# Shaping a minibinder for an IrrE N-terminal-like domain

Target, an IrrE N-terminal-like domain-containing protein from Chloroflexota: MITITREEREWFLRNLAQGLIEYMGAASPPIEVEEMLQHPPDIFGLDFGVVDMYSNLWDATFARPPSRRGSIFVRVNLTPVQRRFALAREILSAMITSKHGQVLGLGDILMDWLQESAEYFARHLLAPEPMVEVFQENGSDPVRFAKEFGIPKEIAEKRLNDVIL

Starting minibinder, 79 residues: RRRRSKYGDAADEAARRTLVRLFLRFMIRAHGREAVMERIRRELGEDYYRRAERDVEEMEAEDARGEGSPAERRRRAAQ

The predicted pose of the binder on its target:
């Protein structure tokens, strides 16, 4: 039985994020994930819907009914910054439940770590390493980072502390 | 089933190639080549299997020459 290490999982998640950055042709932050979700890569097999919801429990969640189209449900009243991160977090669930994700058994490896993986993926999608390297040429202030990348300050702090090897 | 993408057909094809290969590398590492390829053949059919087989062969050839996927080259550069 082969077990995927945390380092291998993080490598996969970073490269998955980078593949989406390349798809969008994004050269600078902020990363417009909601726009991408209106035009996702064909590998996901379906257009994703983004639907506002009223919720006291979650900022966002993903559901794919038996009819195959998935939707990300996002809480009304989120700030644009909160919304960006909430949407980005749910993209991994959409990939796991896609035809390719299902056939290849991606869930078998990631479901036990789904929350951690989704947050790691979202941080690296919204703050890709090449853009972070450019940003850091002028220091690593988390408040300035969060503003430039359009992400919550707590997420900016986590991203700046991620060790990448 | 023609889709319309603001990013263009070329971006979509490049993304598909990059992402499919990333999935294959990851899953082959996790389950082994034969298990993954047989699952693709059974669940996605012969045409998909043939394309996946070509992708795996190309990736193995690139690895033997010290070349990597764009994602792998970026990972090495980020180290």
């Amino acid at each position: 039985m082969i077990t995927i290490t945390r380092e291998e999982r993080e490598w996969f998640l970073r490269n998955l994020a980078q593949g989406l950055i390349e798809y969008m042709g994004a050269a600078s932050p902020p990363i417009e994930v909601e726009e991408m979700l209106q035009h996702p890569p064909d590998i996901f097999g379906l257009d994703f819907g983004v639907v506002d919801m009223y919720s006291n429990l979650w900022d966002a969640t993903f559901a794919r009914p038996p009819s195959r189209r998935g939707s990300i449900f996002v809480r009304v009243n989120l700030t644009p910054v909160q919304r960006r991160f909430a949407l980005a977090r749910e993209i991994l669930s959409a990939m796991i439940t896609s035809k390719h994700g299902q056939v290849l058994g991606l869930g078998d490896i990631l479901m036990d770590w789904l929350q951690e993986s989704a947050e790691y993926f979202a941080r690296h999608l919204l703050a890709p390493e090449p853009m972070v390297e450019v940003f850091q040429e002028n220091g690593s202030d988390p408040v300035r980072f969060a503003k430039e990348f359009g992400i919550p300050k707590e997420i900016a702090e986590k991203r700046l502390n991620d060790v990448i090897l | 089933r023609r889709r319309r993408s603001k990013y263009g057909d070329a971006a979509d094809e490049a993304a598909r190639r990059t992402l499919v290969r990333l999935f294959l590398r990851f899953m082959i590492r996790a389950h082994g080549r034969e298990a993954v390829m047989e699952r693709i053949r059974r669940e996605l059919g012969e045409d998909y299997y043939r394309r996946a087989e070509r992708d795996v062969e190309e990736m193995e050839a690139e690895d033997a020459r010290g070349e990597g996927s764009p994602a792998e080259r970026r990972r090495r550069a980020a180290q």

The site was mostly helical. The target's Phe12, Leu16, Leu104, Leu106 and Ile109 formed a hydrophobic surface, with Trp11 and His100 alongside and the acidic Glu8, Asp42 and Asp108 nearby. The binder laid helix 1 across this surface, while its helices 2 and 3 reached the target's Val103 and His100, respectively.

All structures and binding outcomes here were predicted by computer, and none was measured. Each round made substitutions in the best design so far.

## Helix 1 and the N-terminal loop

Round 1 combined R3Y and A30W and came out far behind in the prediction. The binder's Arg3, in the loop, had formed a salt bridge with target Asp42, and its Ala30, in helix 1, had rested against target Ile109. The variant could not be placed reliably on the target, so no new contacts were available to explain the result.

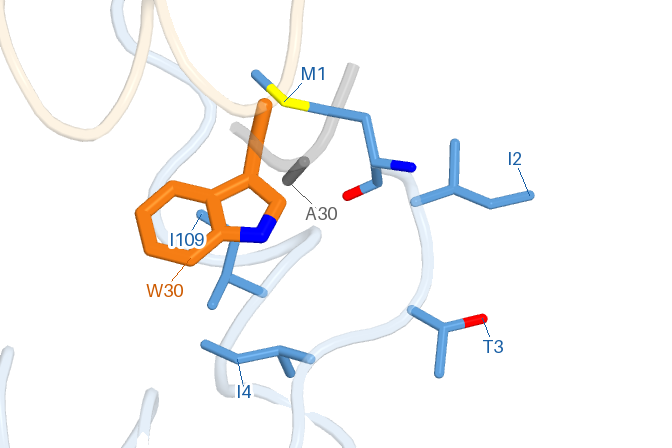
A30W near target Ile2, Ile4 and Ile109, with the old side chain gray, the new one orange and target residues blue. Each close-up shows one of several predicted models, with close polar atoms joined by dashes; a bond that most other predictions lack is treated as absent in the text.

Round 2, with R29V and H31R in helix 1, came out ahead, and both were kept. Binder position 29 traded a salt bridge with target Glu8 for packing against that residue. Position 31, formerly only grazing the surface, now met target Ile2 and paired with Asp108. Either the added packing or the relocated charge pair could have helped.

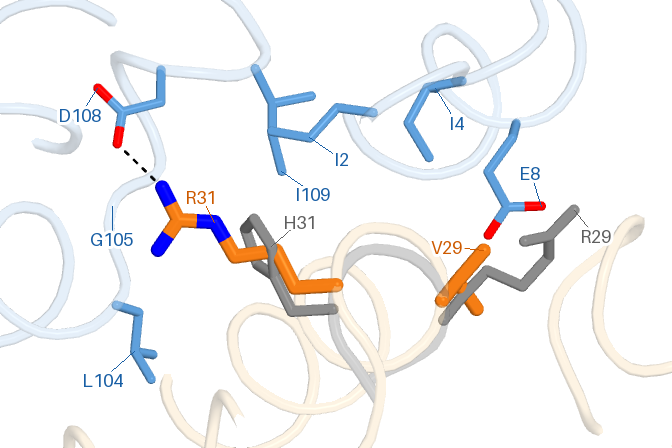
R29V and H31R beside target Ile2, Glu8 and Asp108.

In round 3, L22Q and F23Y put the design far behind. In the middle of helix 1, binder position 22 lost target Trp11 and Leu16, while position 23 kept only Leu104 from a pocket that included Phe12, Leu16, His100 and Leu106. Both substitutions added polar groups, which are costly to bury without hydrogen-bond partners and probably suited this greasy surface poorly.

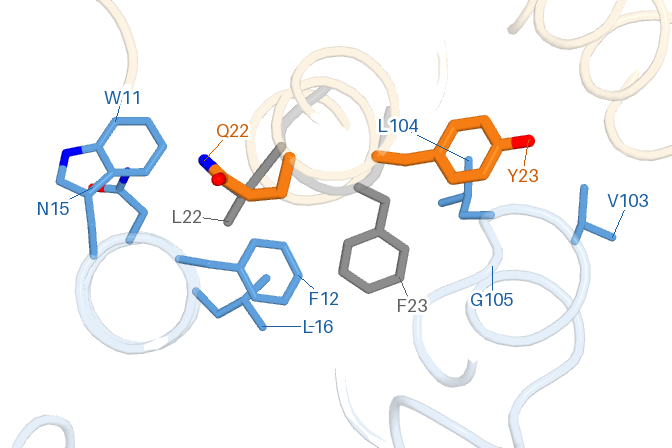
L22Q and F23Y among target Trp11, Phe12, Leu16 and Leu104.

Round 4 paired F26L with M27K, one turn along, and fell far behind. The binder's Leu26 retained target Phe12 and Ile109 but lost Ile4, Glu8, Leu106 and Leu110. Its Lys27 gained a salt bridge with target Asp108 while giving up Gly105, Leu106 and Ile109. The new charge pair apparently did not make up for the disruption.

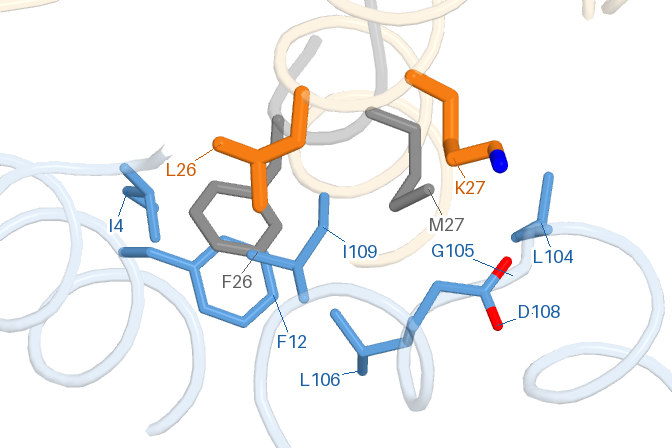
F26L and M27K with target Phe12, Leu104, Asp108 and Ile109.

## The hydrophobic surface and its flanks

Round 5 introduced A11E in helix 1 and E43D in helix 2, and the prediction placed it far behind. Binder position 11 still only brushed target Tyr23, and position 43 still lay against target Val103, so these contacts explained little. Elsewhere, the binder's Lys6, Tyr7 and Leu19 each lost a packing partner, possibly through a shift in pose.

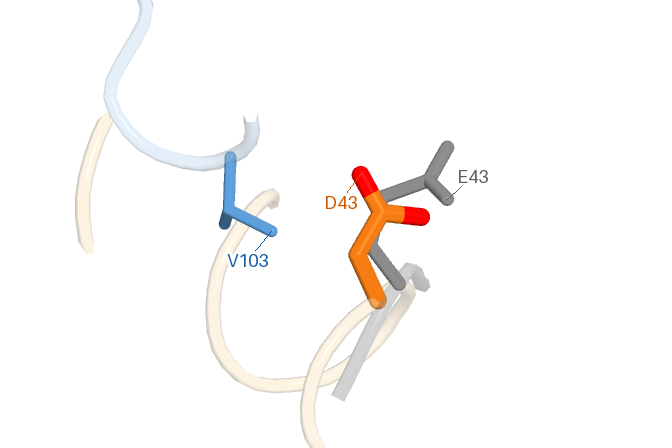
E43D next to target Val103.

Round 6 tried F26L alone and came out about level, so it was not kept. The smaller side chain held target Ile4 and Phe12 but no longer reached Glu8, Leu106, Ile109 or Leu110. The ring's wider reach therefore seemed dispensable, which pointed to M27K as the damaging addition in round 4.

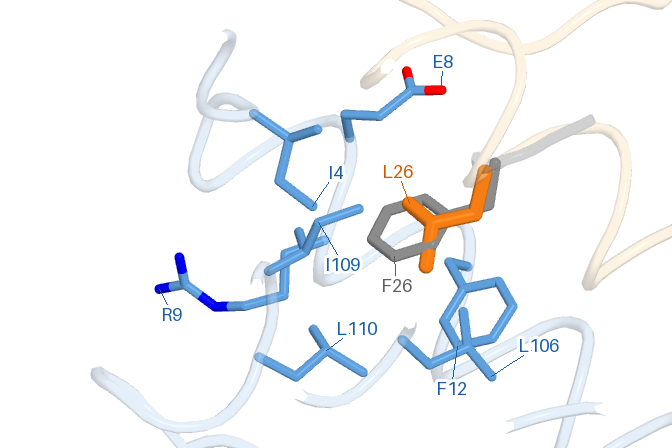
F26L among target Ile4, Phe12, Leu106, Ile109 and Leu110.

When round 7 joined F26L to A71E, the design dropped far behind. The binder's Leu26 packed as in round 6, implicating A71E in helix 4. The backbone of binder Ala71 had hydrogen-bonded to target Glu8; the glutamate instead paired with target Arg14, and binder Ser69 left target Trp11. The new charge may have drawn this segment out of position.

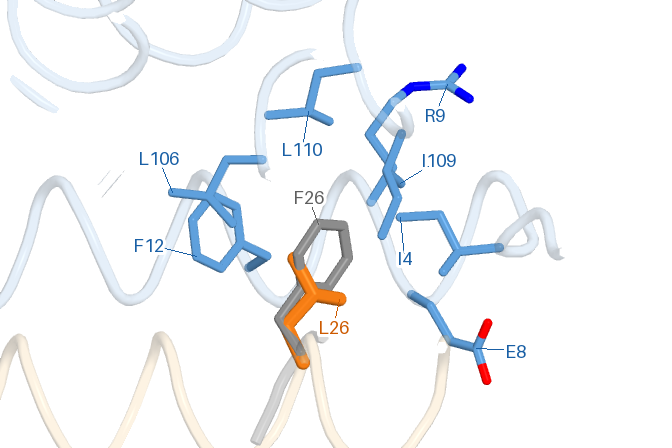
F26L with target Ile4, Glu8 and Phe12.

Round 8, F23G with L44I, came out behind. Glycine, which has no side chain and tends to weaken helices, left the pocket around target Phe12 and Leu104 nearly empty. In helix 2, binder position 44 exchanged target Lys99 for His100 and kept Val103. Losing the ring was the likelier cause, although it was not tested separately.

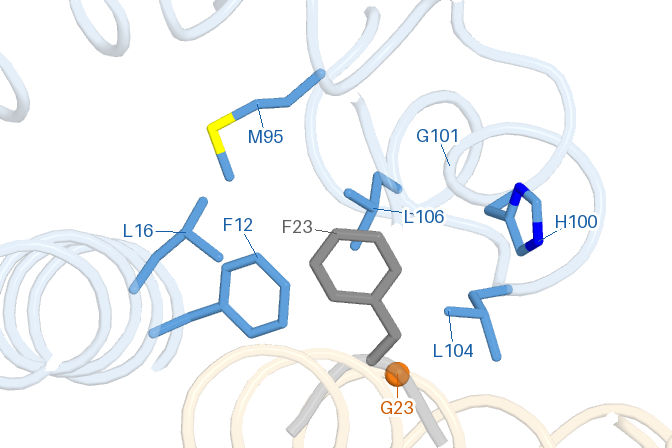
F23G amid target Phe12, Leu16, His100, Leu104 and Leu106.

A11M and R74K left round 9 far behind in the prediction. The binder's Met11 made fuller contact with target Tyr23 than alanine had, and its Lys74, in helix 4, preserved the salt bridge to target Glu7 while adding packing there. These contacts did not account for the setback.

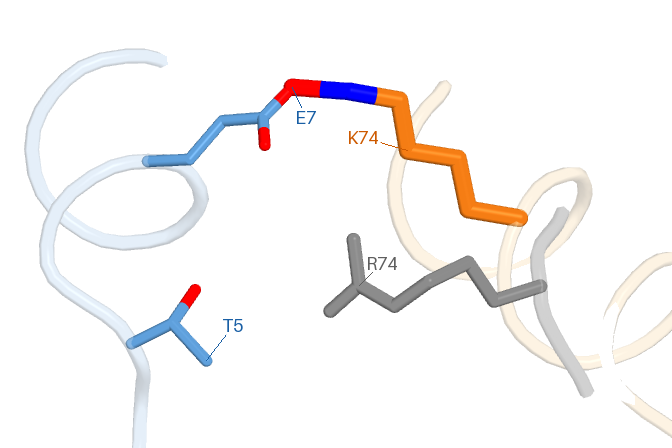
R74K beside target Thr5 and Glu7.

## Around target Val103, His100 and Glu8

Round 10 made the single substitution R39E in helix 2 and finished far behind. The binder's Arg39 had hydrogen-bonded to the backbone of target Gln102 and Val103, whereas glutamate kept only the packing on Val103. A carboxylate cannot donate hydrogen bonds, and its negative charge was probably unwelcome near backbone carbonyls and target Asp108.

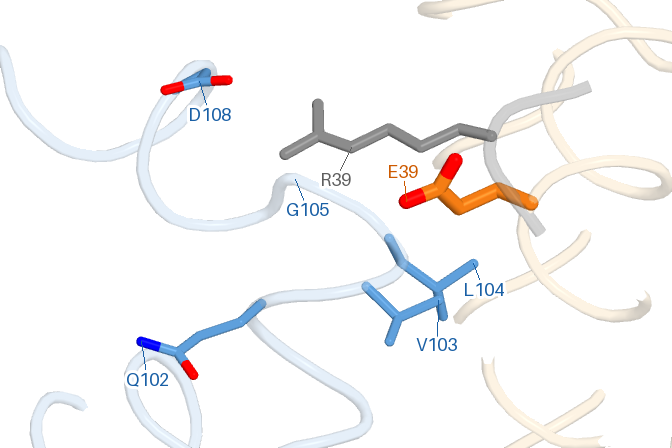
R39E near target Gln102, Val103 and Asp108.

With Y48E in helix 3, round 11 moved ahead and became the best design so far. The binder's tyrosine had both packed against and hydrogen-bonded to target His100, and glutamate kept just the hydrogen bond. A carboxylate may have made a better partner for the histidine, enough to outweigh the lost ring contact.

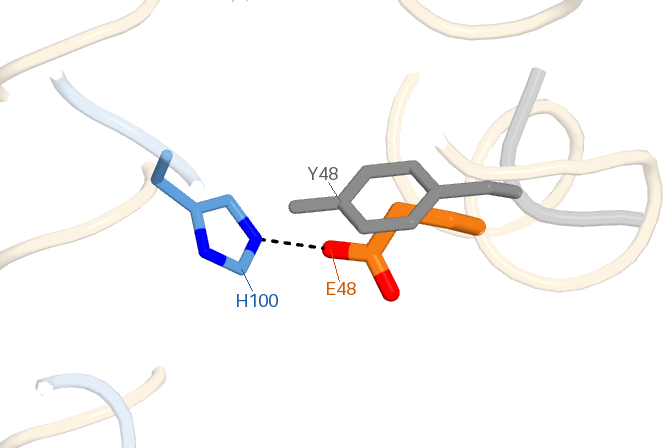
Y48E facing target His100.

Round 12 restored two starting residues through V29R and E48Y and came out behind. The binder's Arg29 regained its salt bridge with target Glu8 in place of valine's packing on Ile4 and Glu8, and its Tyr48 again leaned on target His100. Because undoing round 11 could alone explain the decline, valine's own value remained uncertain.

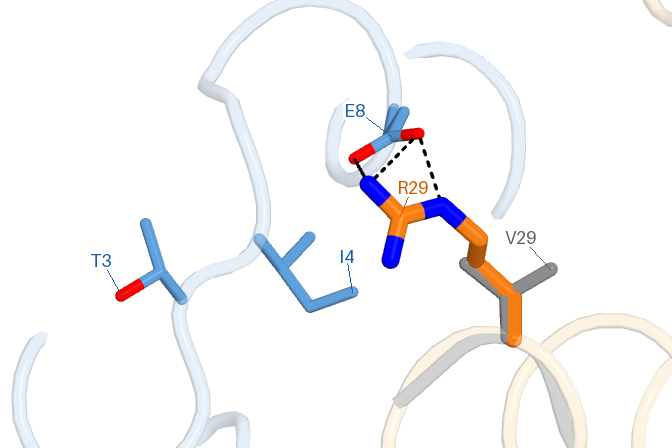
V29R alongside target Thr3, Ile4 and Glu8.

## The target-facing sides of helices 1 and 2

In round 13, F23T with F26L landed far behind. The binder's Thr23 touched target Leu104 and Leu106 but lost Phe12, Leu16, His100 and Gly101, while its Leu26 kept only target Ile4 and Phe12. Since F26L had been neutral earlier, the small, polar threonine was the probable liability.

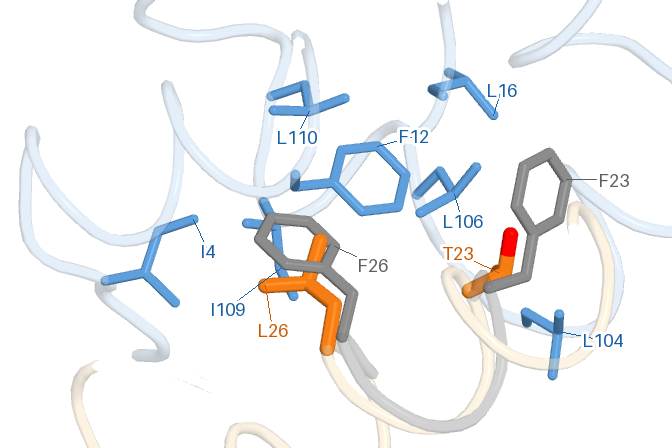
F23T and F26L with target Ile4, Phe12, Leu16, Leu104 and Leu106.

Round 14 combined F26L with M27A and came out ahead, so both were carried forward. The binder's Leu26 met target Ile4, Phe12 and Ile109, and its Ala27 retained only target Leu104 of methionine's partners. Reduced contact did not itself explain the gain. Alanine may have steadied the helix or let the smaller pair settle more comfortably, but M27A was never tried alone.

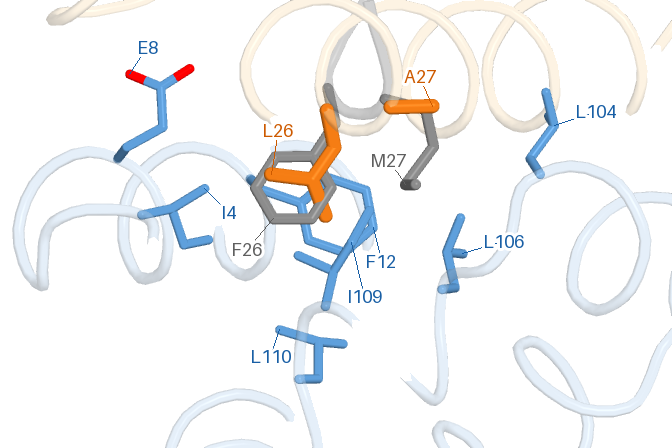
F26L and M27A against target Ile4, Phe12, Leu104 and Ile109.

L22I set round 15 behind the best design so far. Binder position 22 kept target Phe12, Asn15 and Leu16 but lost Trp11. Isoleucine is as large as leucine and branches closer to the backbone, so shape appeared to matter here beyond hydrophobicity.

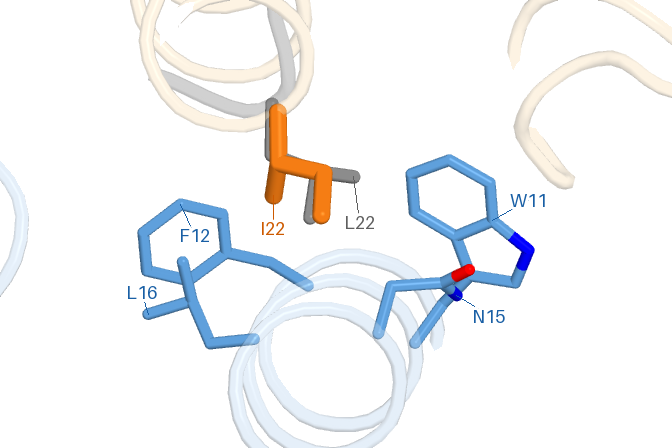
L22I among target Trp11, Phe12, Asn15 and Leu16.

Round 16, R31L with R39I, ran roughly even and was not adopted. By then the binder's Arg31 only skimmed target Ile2, and leucine similarly skimmed target Leu104. The binder's Ile39 lay against target Val103 without arginine's hydrogen bond to the backbone. This suggested that round 10 had suffered more from negative charge than from lost hydrogen bonds.

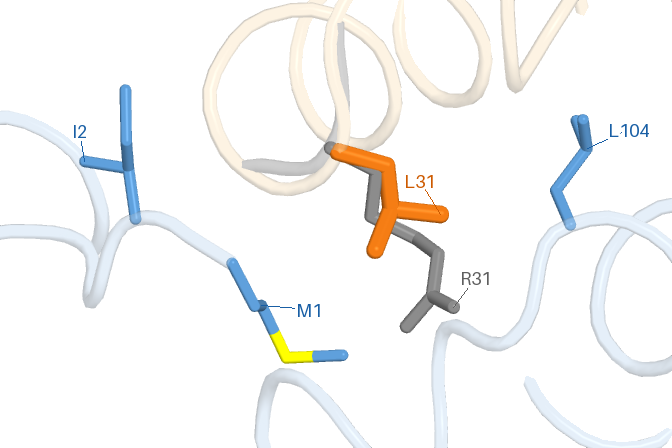
R31L near target Met1, Ile2 and Leu104.

## The whole interface

The best design overall came from round 14. It carried F26L, M27A, R29V, H31R and Y48E, and came out far ahead of the start in the prediction.

Final sequence: RRRRSKYGDAADEAARRTLVRLFLRLAIVARGREAVMERIRRELGEDEYRRAERDVEEMEAEDARGEGSPAERRRRAAQ

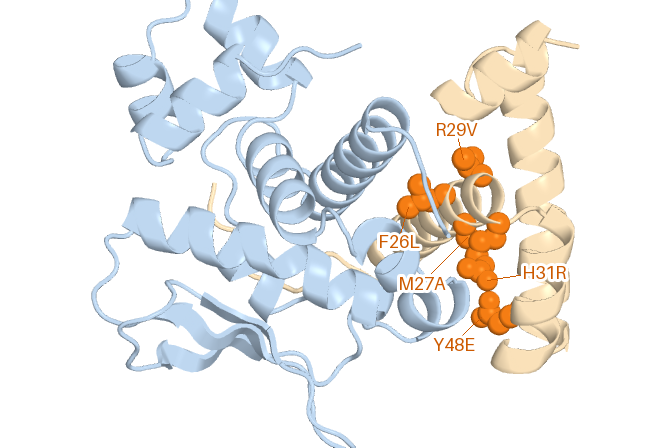
The final complex, with the target pale blue, the binder pale orange and side chains that differ from the start as orange spheres.

The predictions favored a hydrophobic face on binder helix 1, with leucine at 22 reaching target Trp11 and phenylalanine at 23 filling the pocket by target Phe12, Leu16 and Leu104. Further along, they favored the modest nonpolar set of binder Leu26, Ala27, Val29 and Ala30. Glutamate was preferred to tyrosine at binder position 48, opposite target His100, while position 39 accepted arginine or, alongside R31L, isoleucine. On the flanks, the best design kept its Tyr7 against target Tyr23 and Met36, and its Ala71 and Arg74 at target Glu8 and Glu7.

The predictions argued against glutamate at binder position 39, isoleucine at 22 and, at least alongside Leu26, lysine at 27 or glutamate at 71. Paired substitutions also cautioned against a polar residue at 22 and a smaller or more polar one at 23. New salt bridges alone were a poor guide to predicted binding, which seemed to depend more on shape at the hydrophobic center and suitably placed charge around it.